# Recognizing a DUF1798 family protein with a minibinder

A surface that mixes oily and charged groups poses a double problem: a partner must fit the apolar side chains closely and compensate any polar group it takes away from water. The site studied here, on a DUF1798 family protein from Geomicrobium, is such a surface, largely helical, with aromatic and aliphatic residues set among amides, glutamates and arginines. All structures are computed, and each mutation's effect is inferred from the predicted quality of the interface, not measured.

The target sequence: MVQQLRERSLQLLSDVERAKQYHRQKQEGQSFSFEGTILPFVNEVQERVEVWRGEALAFAEENAMNTLNAVQIEHTYENMYVIPTESFQAHVREKRYEERIQAIYYVMELLFDEMNEKSNAD

The starting binder, of 67 residues: SYLEAAIAYLLRINGDDEPDPETLAEAEAFAAWMEAEGAKPERGVFSRSELRQLFKEFLLSVIENGQ

Backbone model:
């Protein structure tokens, strides 16, 4: 249970780093195949975050985390849903893009801290 | 309306209480796209899930057209 959520969370963080790499490459002038690269990546991350969302919300409820943490999980889900697609836009709002990423990192750190506490309490 | 739905959705995903001019411009573009596509809510009002999927499709449409 906790190990599975940890693995899901690590995969999503890897997806964020991949999205950032695509974004840098796009800004440097690289073109990407819409059907070969953009769509598969966007859809894969969407599928992964759907699974993560369910597991993270269940974990937060099981550990008596307040409703604020559930709101943060939902907000992270929304950011993860949008970041892959925004990475390929020519005219993205860069500050907002970076703020979404920092918000994802923050919530993931909170979740890792809670998962570590759960493991130690066992 | 499409515009009201687009504004509410964008405020939510941006974590904002009020739209700034760039958010309003994005909401107007999203709303116009939804109208042109003939998007219809399942129950008379767009759900958050419906708007999330539509916004993804809107952004992908912008990317595909080179905008």
């Amino acid at each position: 249970m906790v190990q599975q959520l940890r693995e899901r969370s690590l995969q999503l963080l890897s997806d964020v780093e991949r999205a950032k790499q695509y974004h840098r490459q796009k800004q440097e002038g690289q073109s990407f195949s819409f059907e070969g690269t953009i769509l598969p990546f966007v859809n894969e991350v969407q599928e992964r975050v759907e699974v993560w969302r369910g597991e993270a919300l269940a974990f937060a409820e099981e550990n008596a985390m307040n409703t604020l943490n559930a709101v943060q999980i939902e907000h992270t889900y929304e950011n993860m849903y949008v970041i892959p697609t925004e990475s390929f836009q020519a005219h993205v709002r860069e500050k907002r893009y970076e703020e979404r990423i920092q918000a994802i990192y923050y919530v993931m750190e909170l979740l890792f801290d809670e998962m570590n506490e759960k493991s130690n309490a066992d | 309306s499409y515009l009201e739905a687009a504004i509410a959705y964008l405020l939510r995903i941006n974590g904002d209480d009020e739209p700034d001019p760039e958010t309003l411009a994005e909401a107007e573009a999203f709303a116009a796209w939804m109208e042109a596509e003939g998007a219809k809510p399942e129950r008379g009002v767009f759900s958050r899930s419906e708007l999330r999927q539509l916004f993804k499709e809107f952004l992908l449409s912008v990317i595909e057209n080179g905008q």

Each variant is made from, and compared with, the baseline: the best design up to that point. Mutations are always in the binder.

## 1. K56->L

K56->L greatly weakens predicted binding. In the binder's third helix, K56 lies against target V42, Q46 and Y81 and hydrogen-bonds to N43 and Q46. Leucine still meets V42 and Y81 but has no group to offer the amides. The position seems to need both parts of lysine, the hydrocarbon stem and the polar tip.

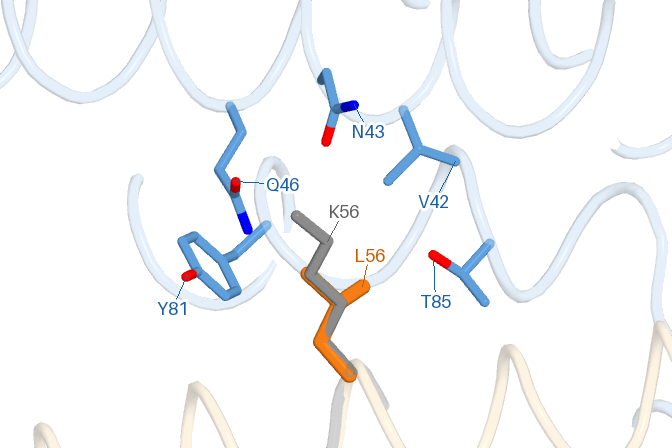
K56->L beside target V42, N43, Q46, Y81 and T85, with the old side chain gray, the new one orange and target residues blue. These views use one predicted model apiece and draw its polar contacts as dashes; a bond that most other predictions lack is treated as absent in the text.

## 2. Y9->R and E64->G

Together, Y9->R and E64->G make the binder a far worse partner in the model. Y9, in the first helix, only grazes target E78, while E64, in the third, rests on target F34. The variant has no reliable placement on the target. Glycine removes a packing side chain and may loosen the helix, but its effect cannot be separated from that of the arginine.

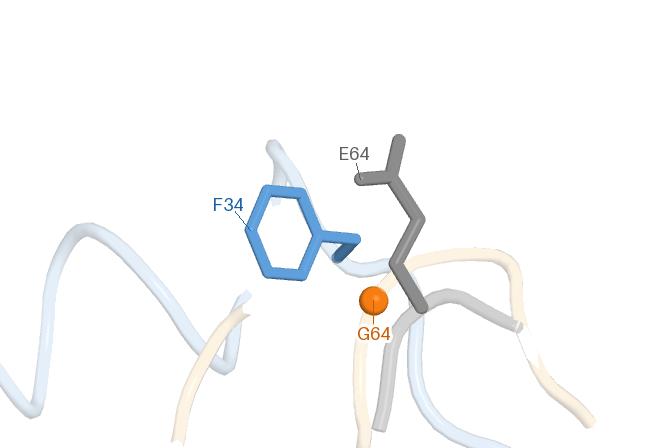
E64->G with target F34.

## 3. D20->W

With D20->W, recognition of the target is expected to deteriorate sharply. D20, in the loop between the binder's first and second helices, forms a salt bridge with target R93. Tryptophan makes no lasting contact. Although an indole can stack on arginine, here it apparently cannot substitute for the charge pair.

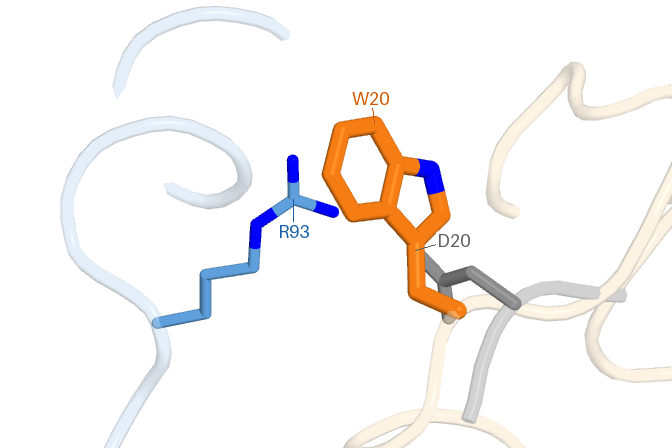
D20->W with target R93.

## 4. L60->I

L60->I weakens predicted binding by a wide margin. From the third helix, L60 packs against target F34, L39 and T85. Isoleucine keeps F34 and L39 but loses T85. Binder I63 also parts from F34, and binder E26 comes near the like-charged target E86. Since the residues are isomers, shape is the likely cause: branching nearer the backbone seems to disturb the surrounding fit.

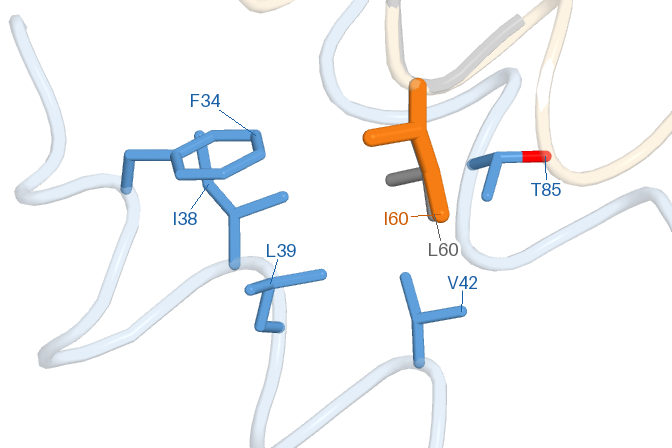
L60->I among target F34, I38, L39, V42 and T85.

## 5. I63->L

I63->L makes the binder bind worse in the prediction. Near the end of the third helix, I63 sits against target F34, T85, F88 and Q89, and leucine touches the same residues. The contacts do not explain the loss, though a subtle preference for isoleucine's shape is possible.

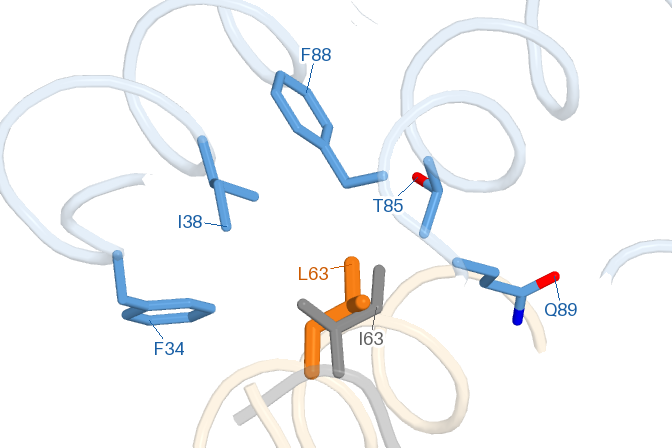
I63->L among target F34, I38, T85, F88 and Q89.

## 6. R52->Y and I63->A

When R52->Y and I63->A are combined, modelled recognition deteriorates severely. In the baseline, R52 of the third helix lies on target Y77 and Y81, hydrogen-bonds to Y77 and pairs with E78. Tyrosine cannot form that salt bridge, and alanine gives up most of the bulk of I63. No dependable complex emerges, and either mutation could be responsible.

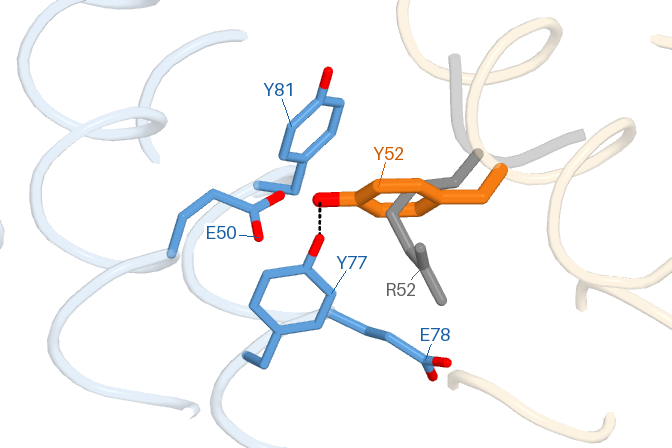
R52->Y near target E50, Y77, E78 and Y81.

## 7. D20->W and L60->M

D20->W with L60->M strongly weakens computed binding. The variant lacks the carboxylate that pairs with target R93 and has a more flexible chain in place of the leucine on target F34, L39 and T85. Its position is uncertain. Because D20->W is already very costly alone, this says little about methionine.

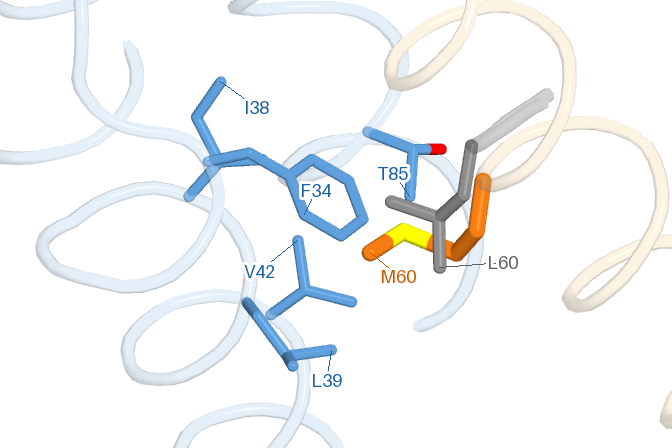
L60->M among target F34, I38, L39, V42 and T85.

## 8. L60->V

L60->V is predicted to make the binder bind much worse. The model cannot settle on a bound arrangement. Valine branches next to the backbone, as isoleucine does, and is smaller, so it probably cannot span target F34, L39 and T85 as leucine does. Hydrophobicity alone appears insufficient.

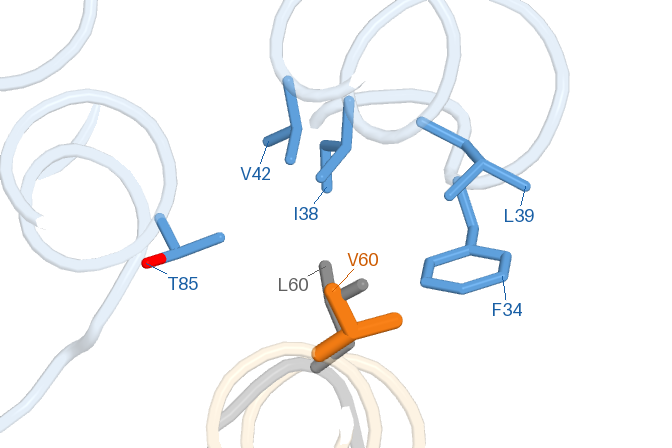
L60->V among target F34, I38, L39, V42 and T85.

## 9. E26->Y

With E26->Y, predicted recognition falls steeply. E26, in the second helix, has no persistent contact with the target, yet the variant cannot be placed reliably. No lost contact accounts for this. The glutamate may support the binder's fold or its broader attraction to the target's arginines.

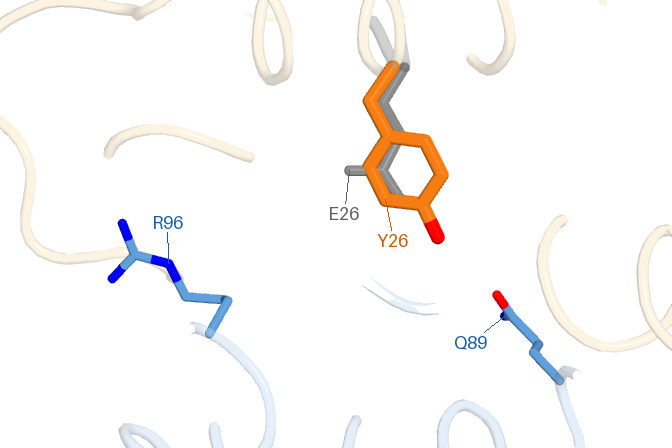
E26->Y near target Q89 and R96.

## 10. E26->I and E64->H

E26->I with E64->H weakens modelled binding drastically. Both remove a negative charge, and the second also alters the side chain resting on target F34. The bound geometry is unresolved. The result agrees with an indirect role for binder E26, but the histidine could also be the cause.

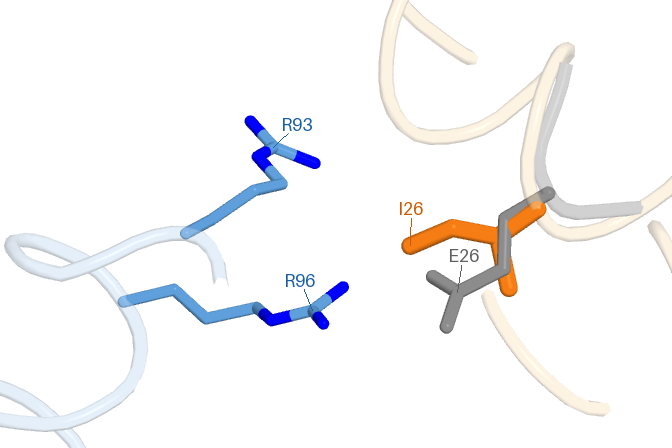
E26->I near target R93 and R96, with the variant superimposed on the baseline's pose.

## 11. I63->E and E64->D

I63->E and E64->D together give a binder expected to bind far worse. Glutamate puts a charge where isoleucine meets target F34 and F88, and aspartate shortens the neighboring side chain on F34. The model finds no convincing complex. The cost of stripping water from a carboxylate beside aromatic rings is a plausible cause, though neither mutation is isolated.

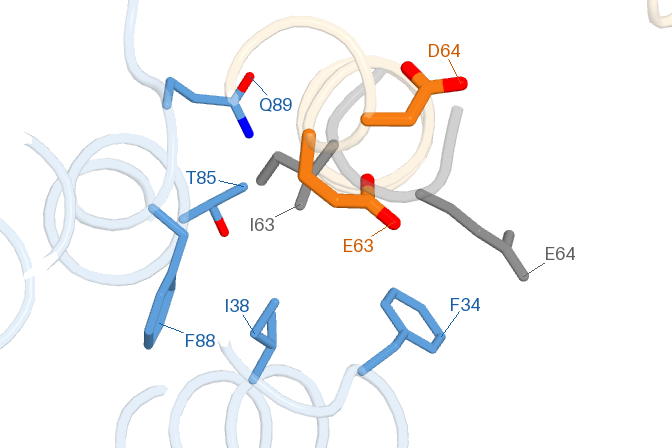
I63->E and E64->D near target F34, I38, T85, F88 and Q89.

## 12. L60->N

Should L60->N be made, recognition is predicted to deteriorate greatly. Asparagine resembles leucine in outline but presents an amide to target F34 and L39, whose side chains cannot hydrogen-bond to it. The variant has no well-defined pose. Taken with isoleucine and valine, this suggests that the position needs both leucine's shape and its apolar character.

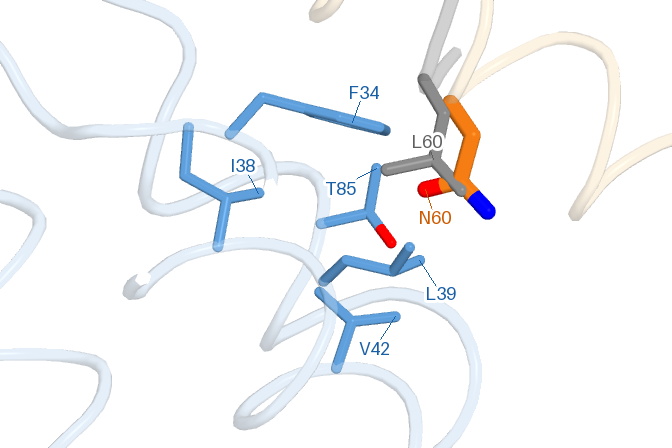
L60->N among target F34, I38, L39, V42 and T85.

## 13. R52->K

R52->K weakens computed binding substantially. Lysine retains the packing on target Y77 and Y81 and the hydrogen bond to Y77, but its salt bridge is with target E50 instead of E78. Even relief from the nearby like charge of target R53 does not compensate. Arginine's longer reach and flat guanidinium probably let it engage E78 while lying on the tyrosines.

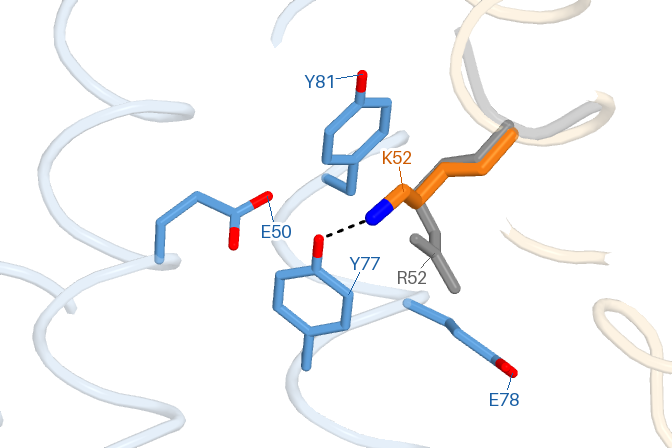
R52->K near target E50, Y77, E78 and Y81.

## 14. Y9->W and R12->Y

Y9->W and R12->Y together make the binder bind better in the model. Both lie in the first helix. W9 only brushes target E78, as Y9 does. R12 skims target H75 and E78, whereas Y12 packs against E78 and hydrogen-bonds to it. A rigid ring bearing a hydroxyl may engage this glutamate more steadily than a mobile charged chain, but the gain belongs to the pair. Both mutations enter the baseline.

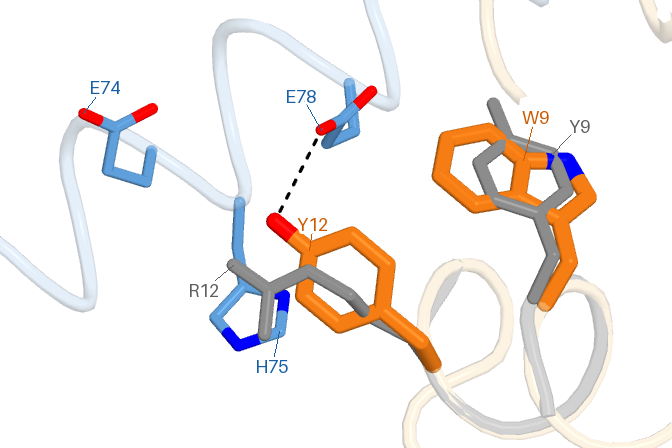
Y9->W and R12->Y near target E74, H75 and E78.

## 15. K56->L

When K56->L is made in the new baseline, expected recognition deteriorates sharply. Leucine preserves the packing on target Q46 and Y81, but the hydrogen bonds to N43 and Q46 vanish. With the same packing partners before and after, the case for lysine's polar tip is stronger than in variant 1.

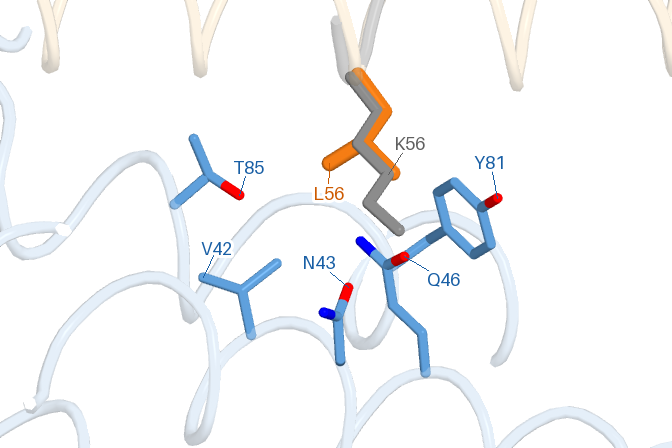
K56->L beside target V42, N43, Q46, Y81 and T85.

## 16. R48->K and K56->L

R48->K with K56->L greatly weakens predicted binding. Neither arginine nor lysine at binder position 48, in the third helix, holds a contact with the target. L56 again lacks the hydrogen bonds to target N43 and Q46. That mutation is enough to explain the result, leaving the effect of R48->K unknown.

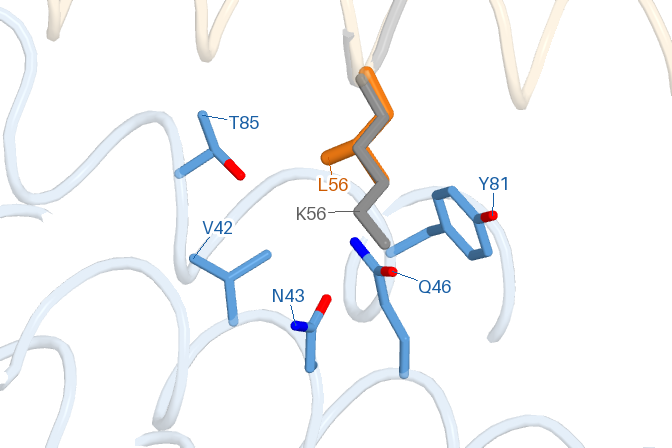
K56->L, as part of the double mutant, beside target V42, N43, Q46, Y81 and T85.

## 17. I63->A

I63->A makes the binder a much poorer predicted partner. Alanine loses target F34, T85 and Q89 and scarcely reaches F88. New contacts form, with binder L60 on target V42, binder V62 on target Q89 and the backbone of binder G66 hydrogen-bonded to target K26, while the backbone of binder I13 releases target R100. The rearrangement apparently cannot make up for the missing apolar bulk.

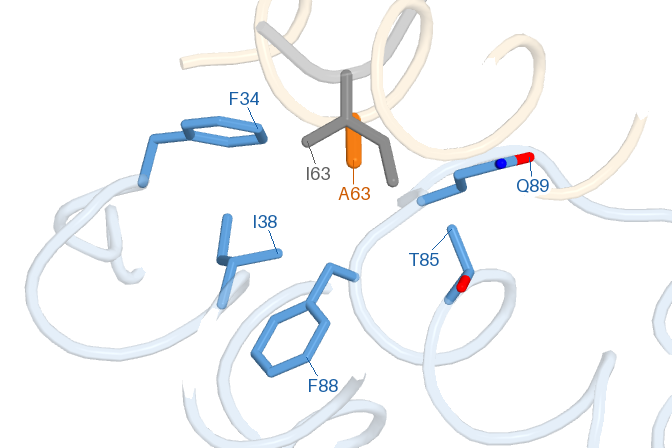
I63->A among target F34, I38, T85, F88 and Q89.

## 18. L60->N

With L60->N in the current baseline, computed recognition again deteriorates severely. The leucine on target F34, L39 and T85 gives way to an amide, and the binder's placement becomes uncertain. The changes in the first helix do not seem to offset a polar group in this apolar patch.

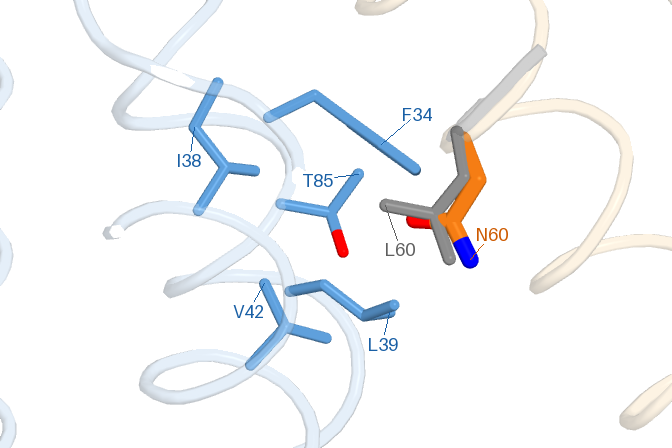
L60->N among target F34, I38, L39, V42 and T85.

## 19. L59->R

L59->R improves predicted binding. In the third helix, L59 packs only on target T85. Arginine keeps that contact, extends to Q89 and forms a salt bridge with E86. Its stem can do leucine's work while its tip answers a nearby charge, which probably explains the gain. Elsewhere, binder D20 pairs with target R96 and binder K56 and L60 meet target V42, while binder N14 and I63 no longer pack on target R96 and Q89, respectively. The mutation is kept.

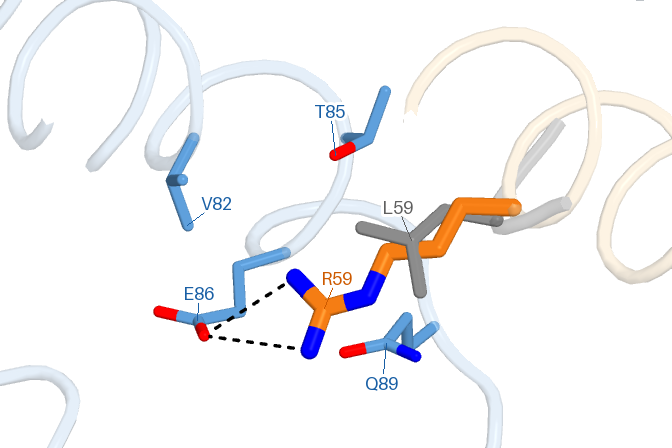
L59->R near target V82, T85, E86 and Q89.

## The resulting design

The best design is variant 19, carrying Y9->W, R12->Y and L59->R. It is predicted to bind far better than the starting binder, and its interface is modelled with confidence.

Its sequence: SYLEAAIAWLLYINGDDEPDPETLAEAEAFAAWMEAEGAKPERGVFSRSELRQLFKEFRLSVIENGQ

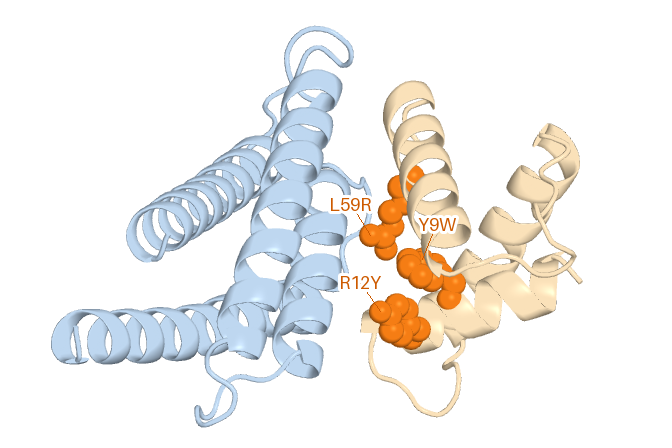
The whole final complex, with the target pale blue, the binder pale orange and the side chains that differ from the start as orange spheres.

## What this target asks of a binder

The predictions favor a third helix with closely fitted apolar side chains: leucine at 60 against target F34, L39, V42 and T85, and isoleucine at 63 against F34, I38, T85 and F88. They disfavor smaller residues at these positions, a polar residue at 60 and even exchanges between the isomers.

Along the same helix, they favor long basic side chains that pack with their stems and bond with their tips: R52 for target Y77, E78 and Y81, K56 for N43 and Q46, and R59 for T85, E86 and Q89. Lysine at 52 and leucine at 56 are poor substitutes.

Beyond that helix, the models favor W9 and Y12 as a pair, with the tyrosine on target E78, and an acidic stretch in which binder D16, D20 and E22 face target R93 and R96. Tryptophan at 20 and tyrosine at 26 are best avoided, although E26 has no direct partner. Every replacement of binder E64 fares badly in the models, but always alongside another mutation, so its own requirement remains open.